Side-chain preferences of a nanobody modelled against a Nitrososphaerota protein

A histidine marks the surface examined here, sitting where a loop with two consecutive aspartates runs into a strand. It belongs to the target, a dinitrogenase iron-molybdenum cofactor biosynthesis domain-containing protein from Nitrososphaerota. The binder is a nanobody (VHH) of 124 residues.

Target sequence: MKDEILIDYVRIAVASDGKKGLEDVVSHVFGRAKTFTIIEIEDDHVKEVKVIENPGIKYRYGCGPIAVKTLVDLGVNVVIASEFGPSVSTILEQHGIKRHKSRSGLKIKDALKEFLTSSST

Starting nanobody: QVQLQESGGGLVQAGGSLRLSCTVSGRNISNKIFGWFRQAAGKGREFVAAMHWSKGRTYHTDSVKGRFTISKDSAKNTMYLQMNSLKPEDTAVYYCAHVIFIPNTPDLAIALNWGQGTQVTVSS

Predicted structure:
Amino acid sequence: MKDEILIDYVRIAVASDGKKGLEDVVSHVFGRAKTFTIIEIEDDHVKEVKVIENPGIKYRYGCGPIAVKTLVDLGVNVVIASEFGPSVSTILEQHGIKRHKSRSGLKIKDALKEFLTSSST
Amino acid sequence: QVQLQESGGGLVQAGGSLRLSCTVSGRNISNKIFGWFRQAAGKGREFVAAMHWSKGRTYHTDSVKGRFTISKDSAKNTMYLQMNSLKPEDTAVYYCAHVIFIPNTPDLAIALNWGQGTQVTVSS
Repeated sequence: MKDEILIDYVRIAVASDGKKGLEDVVSHVFGRAKTFTIIEIEDDHVKEVKVIENPGIKYRYGCGPIAVKTLVDLGVNVVIASEFGPSVSTILEQHGIKRHKSRSGLKIKDALKEFLTSSST
Repeated sequence: QVQLQESGGGLVQAGGSLRLSCTVSGRNISNKIFGWFRQAAGKGREFVAAMHWSKGRTYHTDSVKGRFTISKDSAKNTMYLQMNSLKPEDTAVYYCAHVIFIPNTPDLAIALNWGQGTQVTVSS
């Protein structure tokens, strides 16, 4: 069941660097992204778009695992980022969180469209 | 996963009416939003209208509000677009789609998949 994301509900985190929501862009990095843009979709509606600061950015080392723990605690099902390090990838996989690789600088609404169209066909 | 097939396009005089049909099939259609987009020659696809299948809530772009009505027949798994008071600028290929709707920003409806399209031509 966990390896199939239900179309009726998903919580998606996008690595970002600003607070513009869907008009923001995908960050160059996951672990040192300044923010995560959290998108909750239920019944084909975007119910919420909120931006959180990445607590991992406060640390010189281990920012990736701290960022992942934050997203796990938020109930995130999918992470969109330009790339994922090996330790981040392992932790996300252990928690059943799907990774979607996108391009840095792409608008978040476009990265979201790419993910949703690739997963719904 | 969701399959969509449009029909009902054609040629109509300005001021006339036309009803488009979209047959939908797939899993969990009752919780899904379906809609219509259109693409005029040389332009991008633009959102026209959408409806939540089970809840019946509808959404229309401003340029068609009051002229176009979206509806369904649940027994036939068919969505309709009733187009009244047609204008030449309504000429386009019309597509039905499974959409993700973003409240308060209807121009940001995200189409997940599309039908094949049906041509509507409105002559003056």

Residues are numbered sequentially along each chain, without an antibody numbering scheme. All structures and outcomes here are computed, and none is measured. Each mutant is made from the running best, initially the starting nanobody, and compared with it.

(1) The first change is I102Y, in the binder's CDR3 loop. The starting nanobody cannot be placed reliably on the target, so the partners of I102 are unknown. Predicted binding is reduced. The tyrosine mutant has no dependable placement either, leaving no contacts to explain the result.

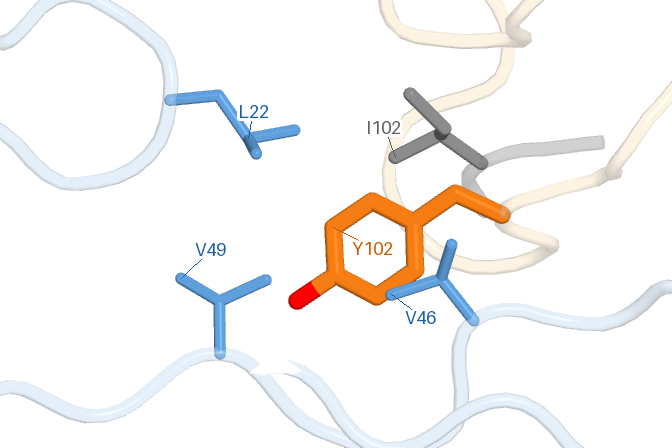
The I102Y change near target L22, V46 and V49, with the old side chain in gray, the new one in orange and target residues in blue. The close-ups each come from a single predicted structure, whose polar contacts are dashed; the text follows the consensus of the predictions, so the two can differ.

(2) I100V shortens another CDR3 isoleucine, likewise without assignable contacts, by one carbon. Predicted affinity decreases, and the starting sequence remains the running best. The binding mode is still unresolved, so no structural reason can be given.

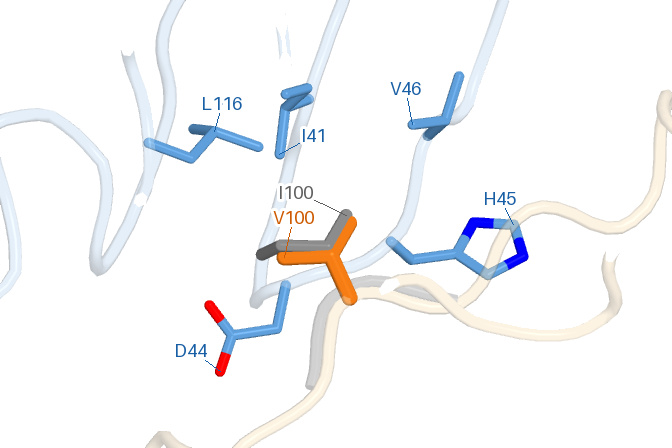
The I100V change, with target I41, D44, H45, V46 and L116.

(3) K32R exchanges one positive side chain for another in CDR1, where the lysine has no established partner. Predicted binding is greatly improved, and this mutant becomes the running best. The nanobody now adopts a defined position. Its R32 forms salt bridges with target D8 and D44, lies against D44 and hydrogen-bonds to the backbone of target I7. Since the charge is the same, the likely advantage is geometric: arginine's flat guanidinium group spreads its hydrogen-bond donors widely enough to join separate loops of the target.

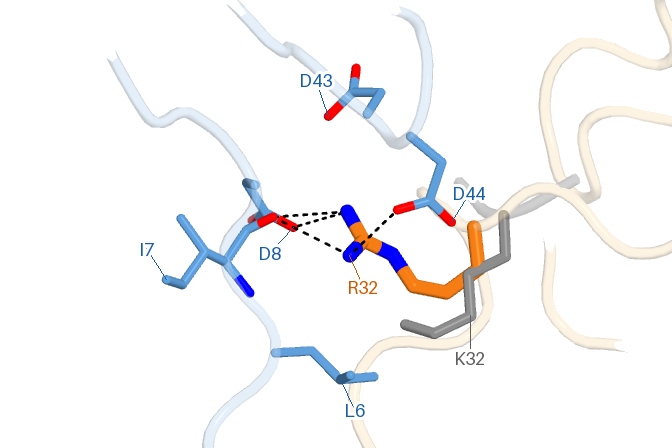
The K32R change, with target I7, D8, D43 and D44.

(4) I110V trims a CDR3 residue that rests against K113 in a target helix. The result is a decrease in predicted affinity, and I110 stays. Valine still meets target K113, but binder I100 loses its contact with target I41. The extra carbon of isoleucine may help hold CDR3 in a shape that fits elsewhere.

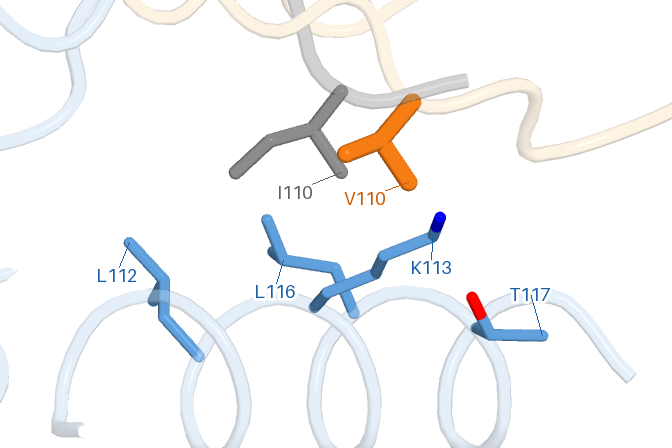
The I110V change beside target L112, K113, L116 and T117.

(5) R32N puts a short, neutral amide in place of the arginine that links target I7, D8 and D44. Predicted affinity decreases sharply, and the model no longer settles on a binding mode. Asparagine can make hydrogen bonds, but it probably lacks the reach and charge needed between these aspartates. R32 is retained.

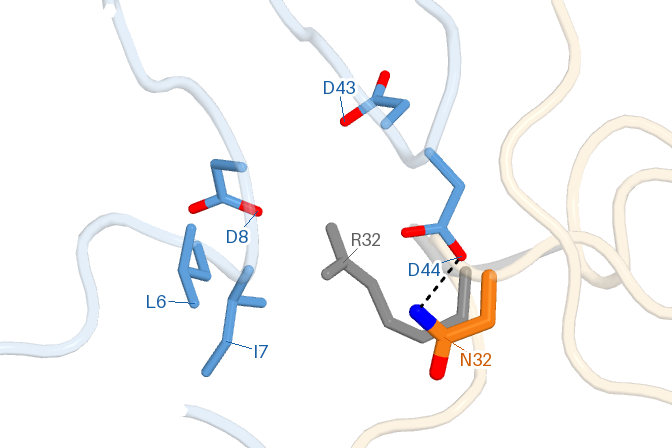
The R32N change, with target I7, D8, D43 and D44.

(6) P103H replaces a CDR3 proline lying against target H45 and V46. Predicted binding is reduced, so the proline is kept. H103 makes a main-chain hydrogen bond with target V46 and contacts V49, while binder I100 and N104 both gain contacts with target H45. However, binder R32 loses its salt bridge to target D8. That loss, or the loss of proline's rigidity, may outweigh the additions.

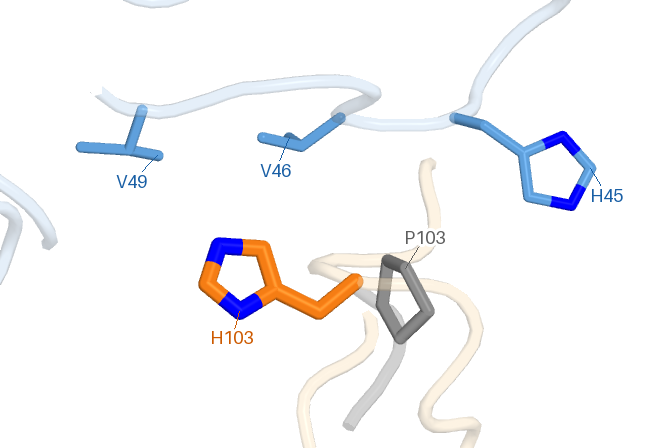
The P103H change alongside target H45, V46 and V49.

(7) This mutant combines R32F in CDR1 with H98V and I102L in CDR3. In the running best, R32 engages target I7, D8 and D44, H98 hydrogen-bonds to target D44, and I102 touches target L22 and V46. Predicted binding is greatly reduced, and none of the changes is kept. No trustworthy arrangement of the complex emerges. Replacing polar partners of D44 with hydrophobic groups is a plausible cause, although the three effects cannot be separated.

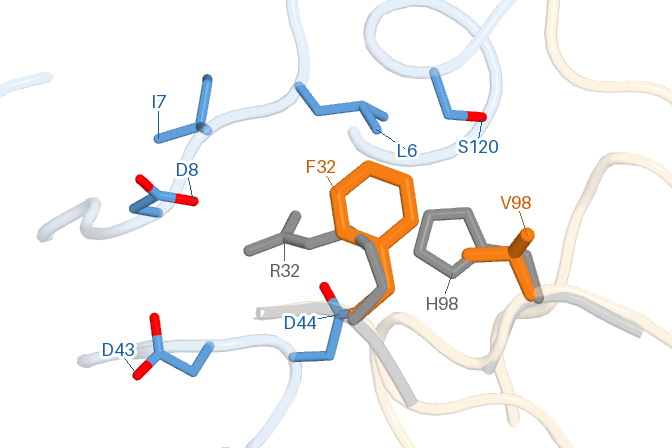
R32F and H98V, with the mutant laid onto the earlier design's pose near target I7, D8, D43, D44 and S120.

(8) I33A removes most of a CDR1 side chain that contacts target D44 and H45, at a position whose backbone also hydrogen-bonds to D44. Predicted binding is essentially unchanged, and the running best keeps I33. Alanine gives up the packing but preserves the backbone bond, and binder H52 gains a hydrogen bond to the backbone of target D43. Either the bulk contributes little here or the new bond compensates for it.

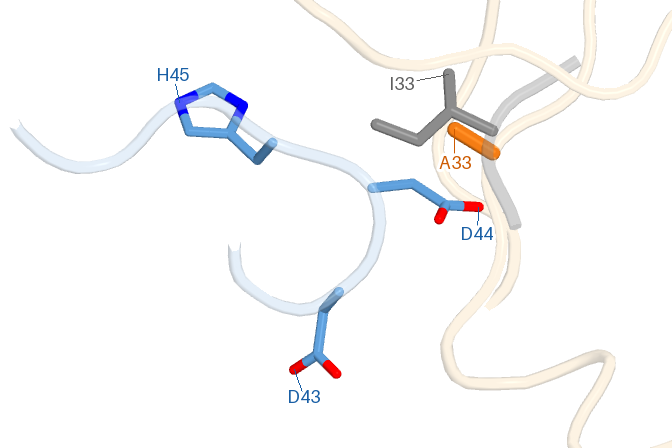
The I33A change next to target D43, D44 and H45.

(9) R32G removes the entire side chain that reaches target I7, D8 and D44. A large decrease in predicted affinity follows, and the change is discarded. As with asparagine, the nanobody's position becomes uncertain, which supports the inference that arginine anchors CDR1 to the acidic loops.

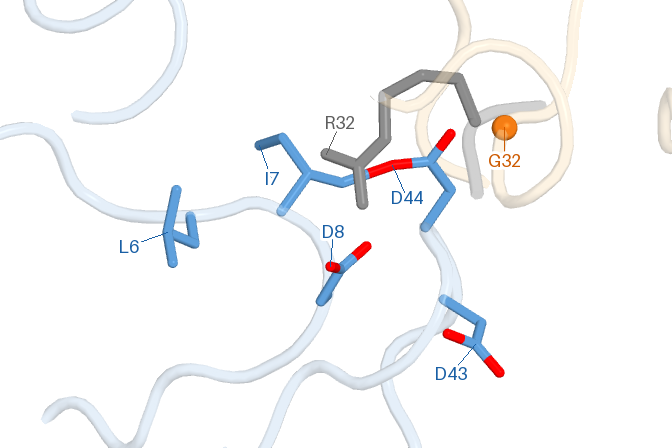
The R32G change, with target L6, I7, D8, D43 and D44.

(10) N31R and I33V in CDR1 accompany F101V in CDR3. Beforehand, N31 hydrogen-bonds to target D8 and touches D43, and I33 contacts target D44 and H45. F101 rests on target H45 while pairing its backbone with those of D44 and V46. Predicted affinity increases, and all three changes enter the running best. R31 forms salt bridges with target D8 and D43, both valines preserve the backbone bonds, and V101 still touches H45. Binder H52 also comes against target H45, while binder N28 loses a hydrogen bond to target D8. Added positive charge suits this acidic patch and may explain the gain, but no mutant isolates it.

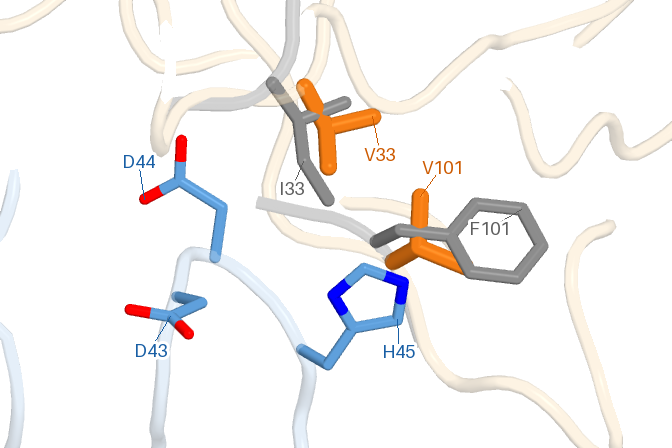
F101V and I33V, with target D43, D44 and H45.

(11) Y59N in CDR2 is combined with V101L and P103M in CDR3. All three original residues meet target H45, Y59 through a hydrogen bond and the others through packing. Predicted binding is much reduced, leaving the running best as it was. L101 keeps both the H45 contact and the backbone pairing, but N59 has no lasting partner on the target and M103 only grazes target V46, K47 and E48. A looser enclosure of H45 is a reasonable explanation, though no single change can be held responsible.

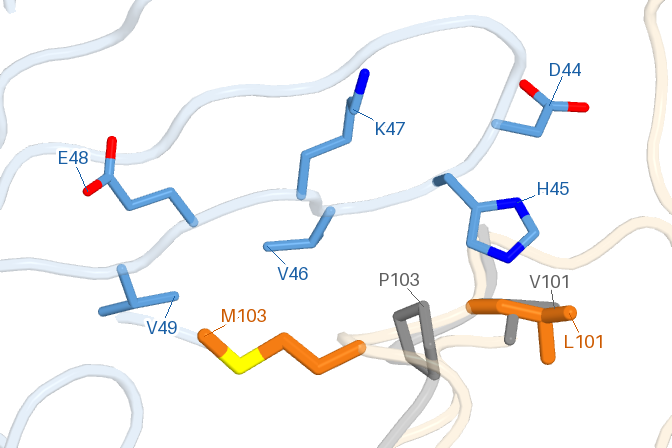
V101L and P103M along target residues D44 to V49.

(12) N28I in CDR1 comes with I100T and P103L in CDR3. In the running best, N28 makes only glancing contact with target D8, I100 lies against target D44, and P103 against target H45. Predicted affinity decreases steeply, and the set is dropped. The complex is too uncertain to show why. A more polar residue at 100 and the removal of proline could each unsettle CDR3, and the change at 28 may also contribute.

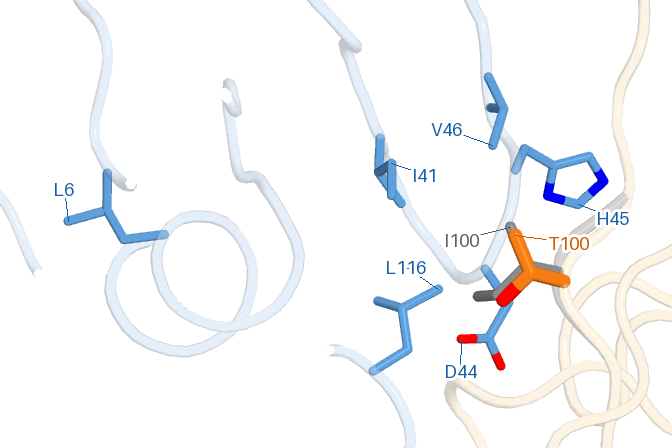
The I100T change among target L6, I41, D44, H45, V46 and L116.

(13) I102Y is made again, now in a background where I102 touches target V46. Predicted binding is improved, and the tyrosine is carried forward. Y102 reaches target L22 as well as V46, suggesting that the larger ring covers this hydrophobic patch more fully. Elsewhere, binder N28 regains its hydrogen bond to target D8, binder R31 settles against target D43, and the backbone of binder L112 bonds to target S120, although binder I110 loses contact with target K109. The same change lowers predicted affinity in the starting nanobody, so its benefit probably depends on the intervening changes holding the loop in position.

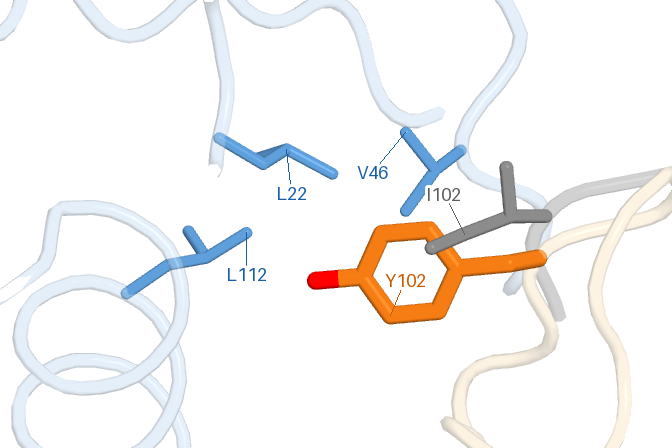
The I102Y change, with target L22, V46 and L112.

(14) R32E reverses the charge of a CDR1 residue that, at this stage, forms a salt bridge with target D44. Predicted binding is severely reduced, and arginine stays. The nanobody is modelled in a different position, with E32 against target Y9 and hydrogen-bonded to target N77. Repulsion from the aspartates probably disfavors the earlier arrangement.

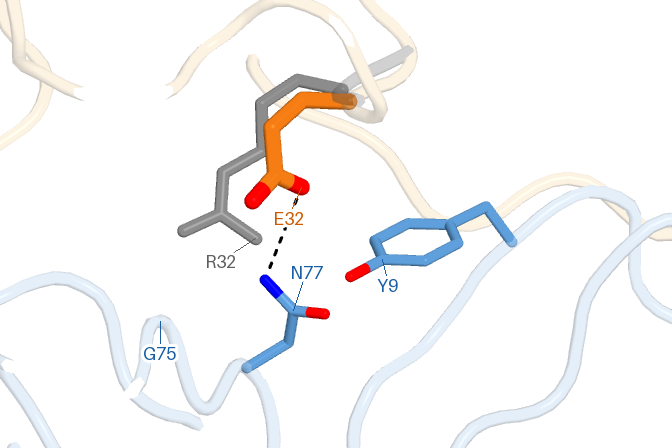
The R32E change, with the old binder laid onto the new pose near target Y9, G75 and N77.

(15) Y102D substitutes a small acid for the ring that spans target L22 and V46. Predicted affinity decreases, so tyrosine is retained. D102 touches V46 but no longer L22, and the bond from binder L112 to target S120 disappears. Aspartate appears too short and too polar for this hydrophobic patch.

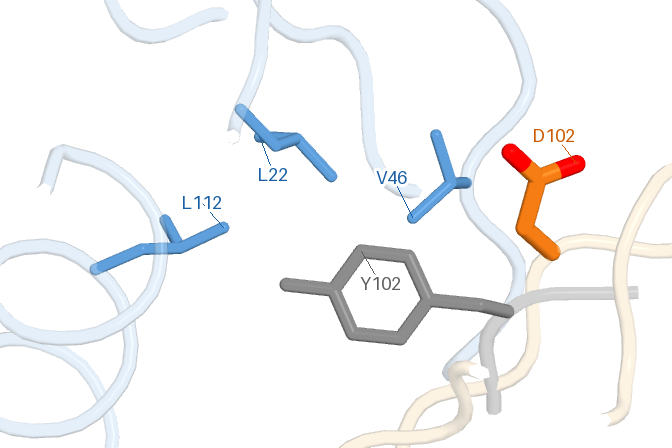
The Y102D change, with target L22, V46 and L112.

The best design overall is mutant 13, which carries N31R, K32R, I33V, F101V and I102Y. Its predicted binding is greatly improved over the start, although the modelled interface is only moderately certain.

Final nanobody: QVQLQESGGGLVQAGGSLRLSCTVSGRNISRRVFGWFRQAAGKGREFVAAMHWSKGRTYHTDSVKGRFTISKDSAKNTMYLQMNSLKPEDTAVYYCAHVIVYPNTPDLAIALNWGQGTQVTVSS

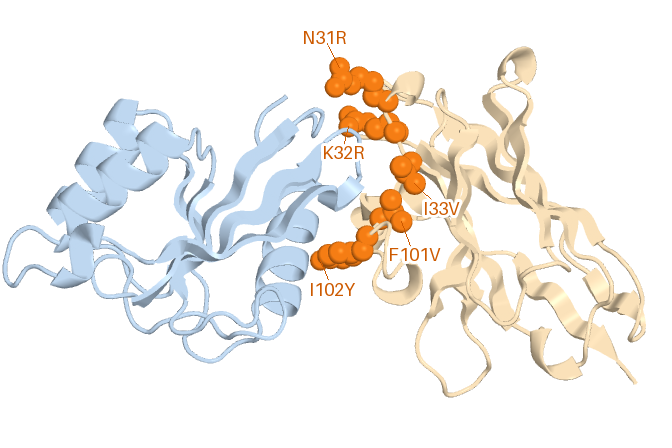
The whole final complex, with the target in pale blue, the binder in pale orange and the side chains that differ from the start as orange spheres.

The predictions favor, above all, a positive CDR1 facing target D8, D43 and D44. Arginine at binder position 32 has the clearest support, since lysine, asparagine, glycine and glutamate all fare far worse. Arginine at 31 complements the same patch, though its evidence comes from a combined mutant. Binder H98 supplies a further polar partner for target D44.

Along the neighboring loop and strand of the target, the favored binder makes backbone hydrogen bonds from positions 33 and 101, where valine is sufficient, and surrounds target H45 with H52, Y59, V101 and P103. Once the rest of this interface is in place, the models prefer tyrosine at 102 over target L22 and V46. They also prefer isoleucine to valine at 110, beside the target helix, and retain a hydrophobic I100 against target I41. They argue against acids at 32 or 102, against histidine in place of P103 and, less directly, against stripping away the polar partners of target D44 and H45.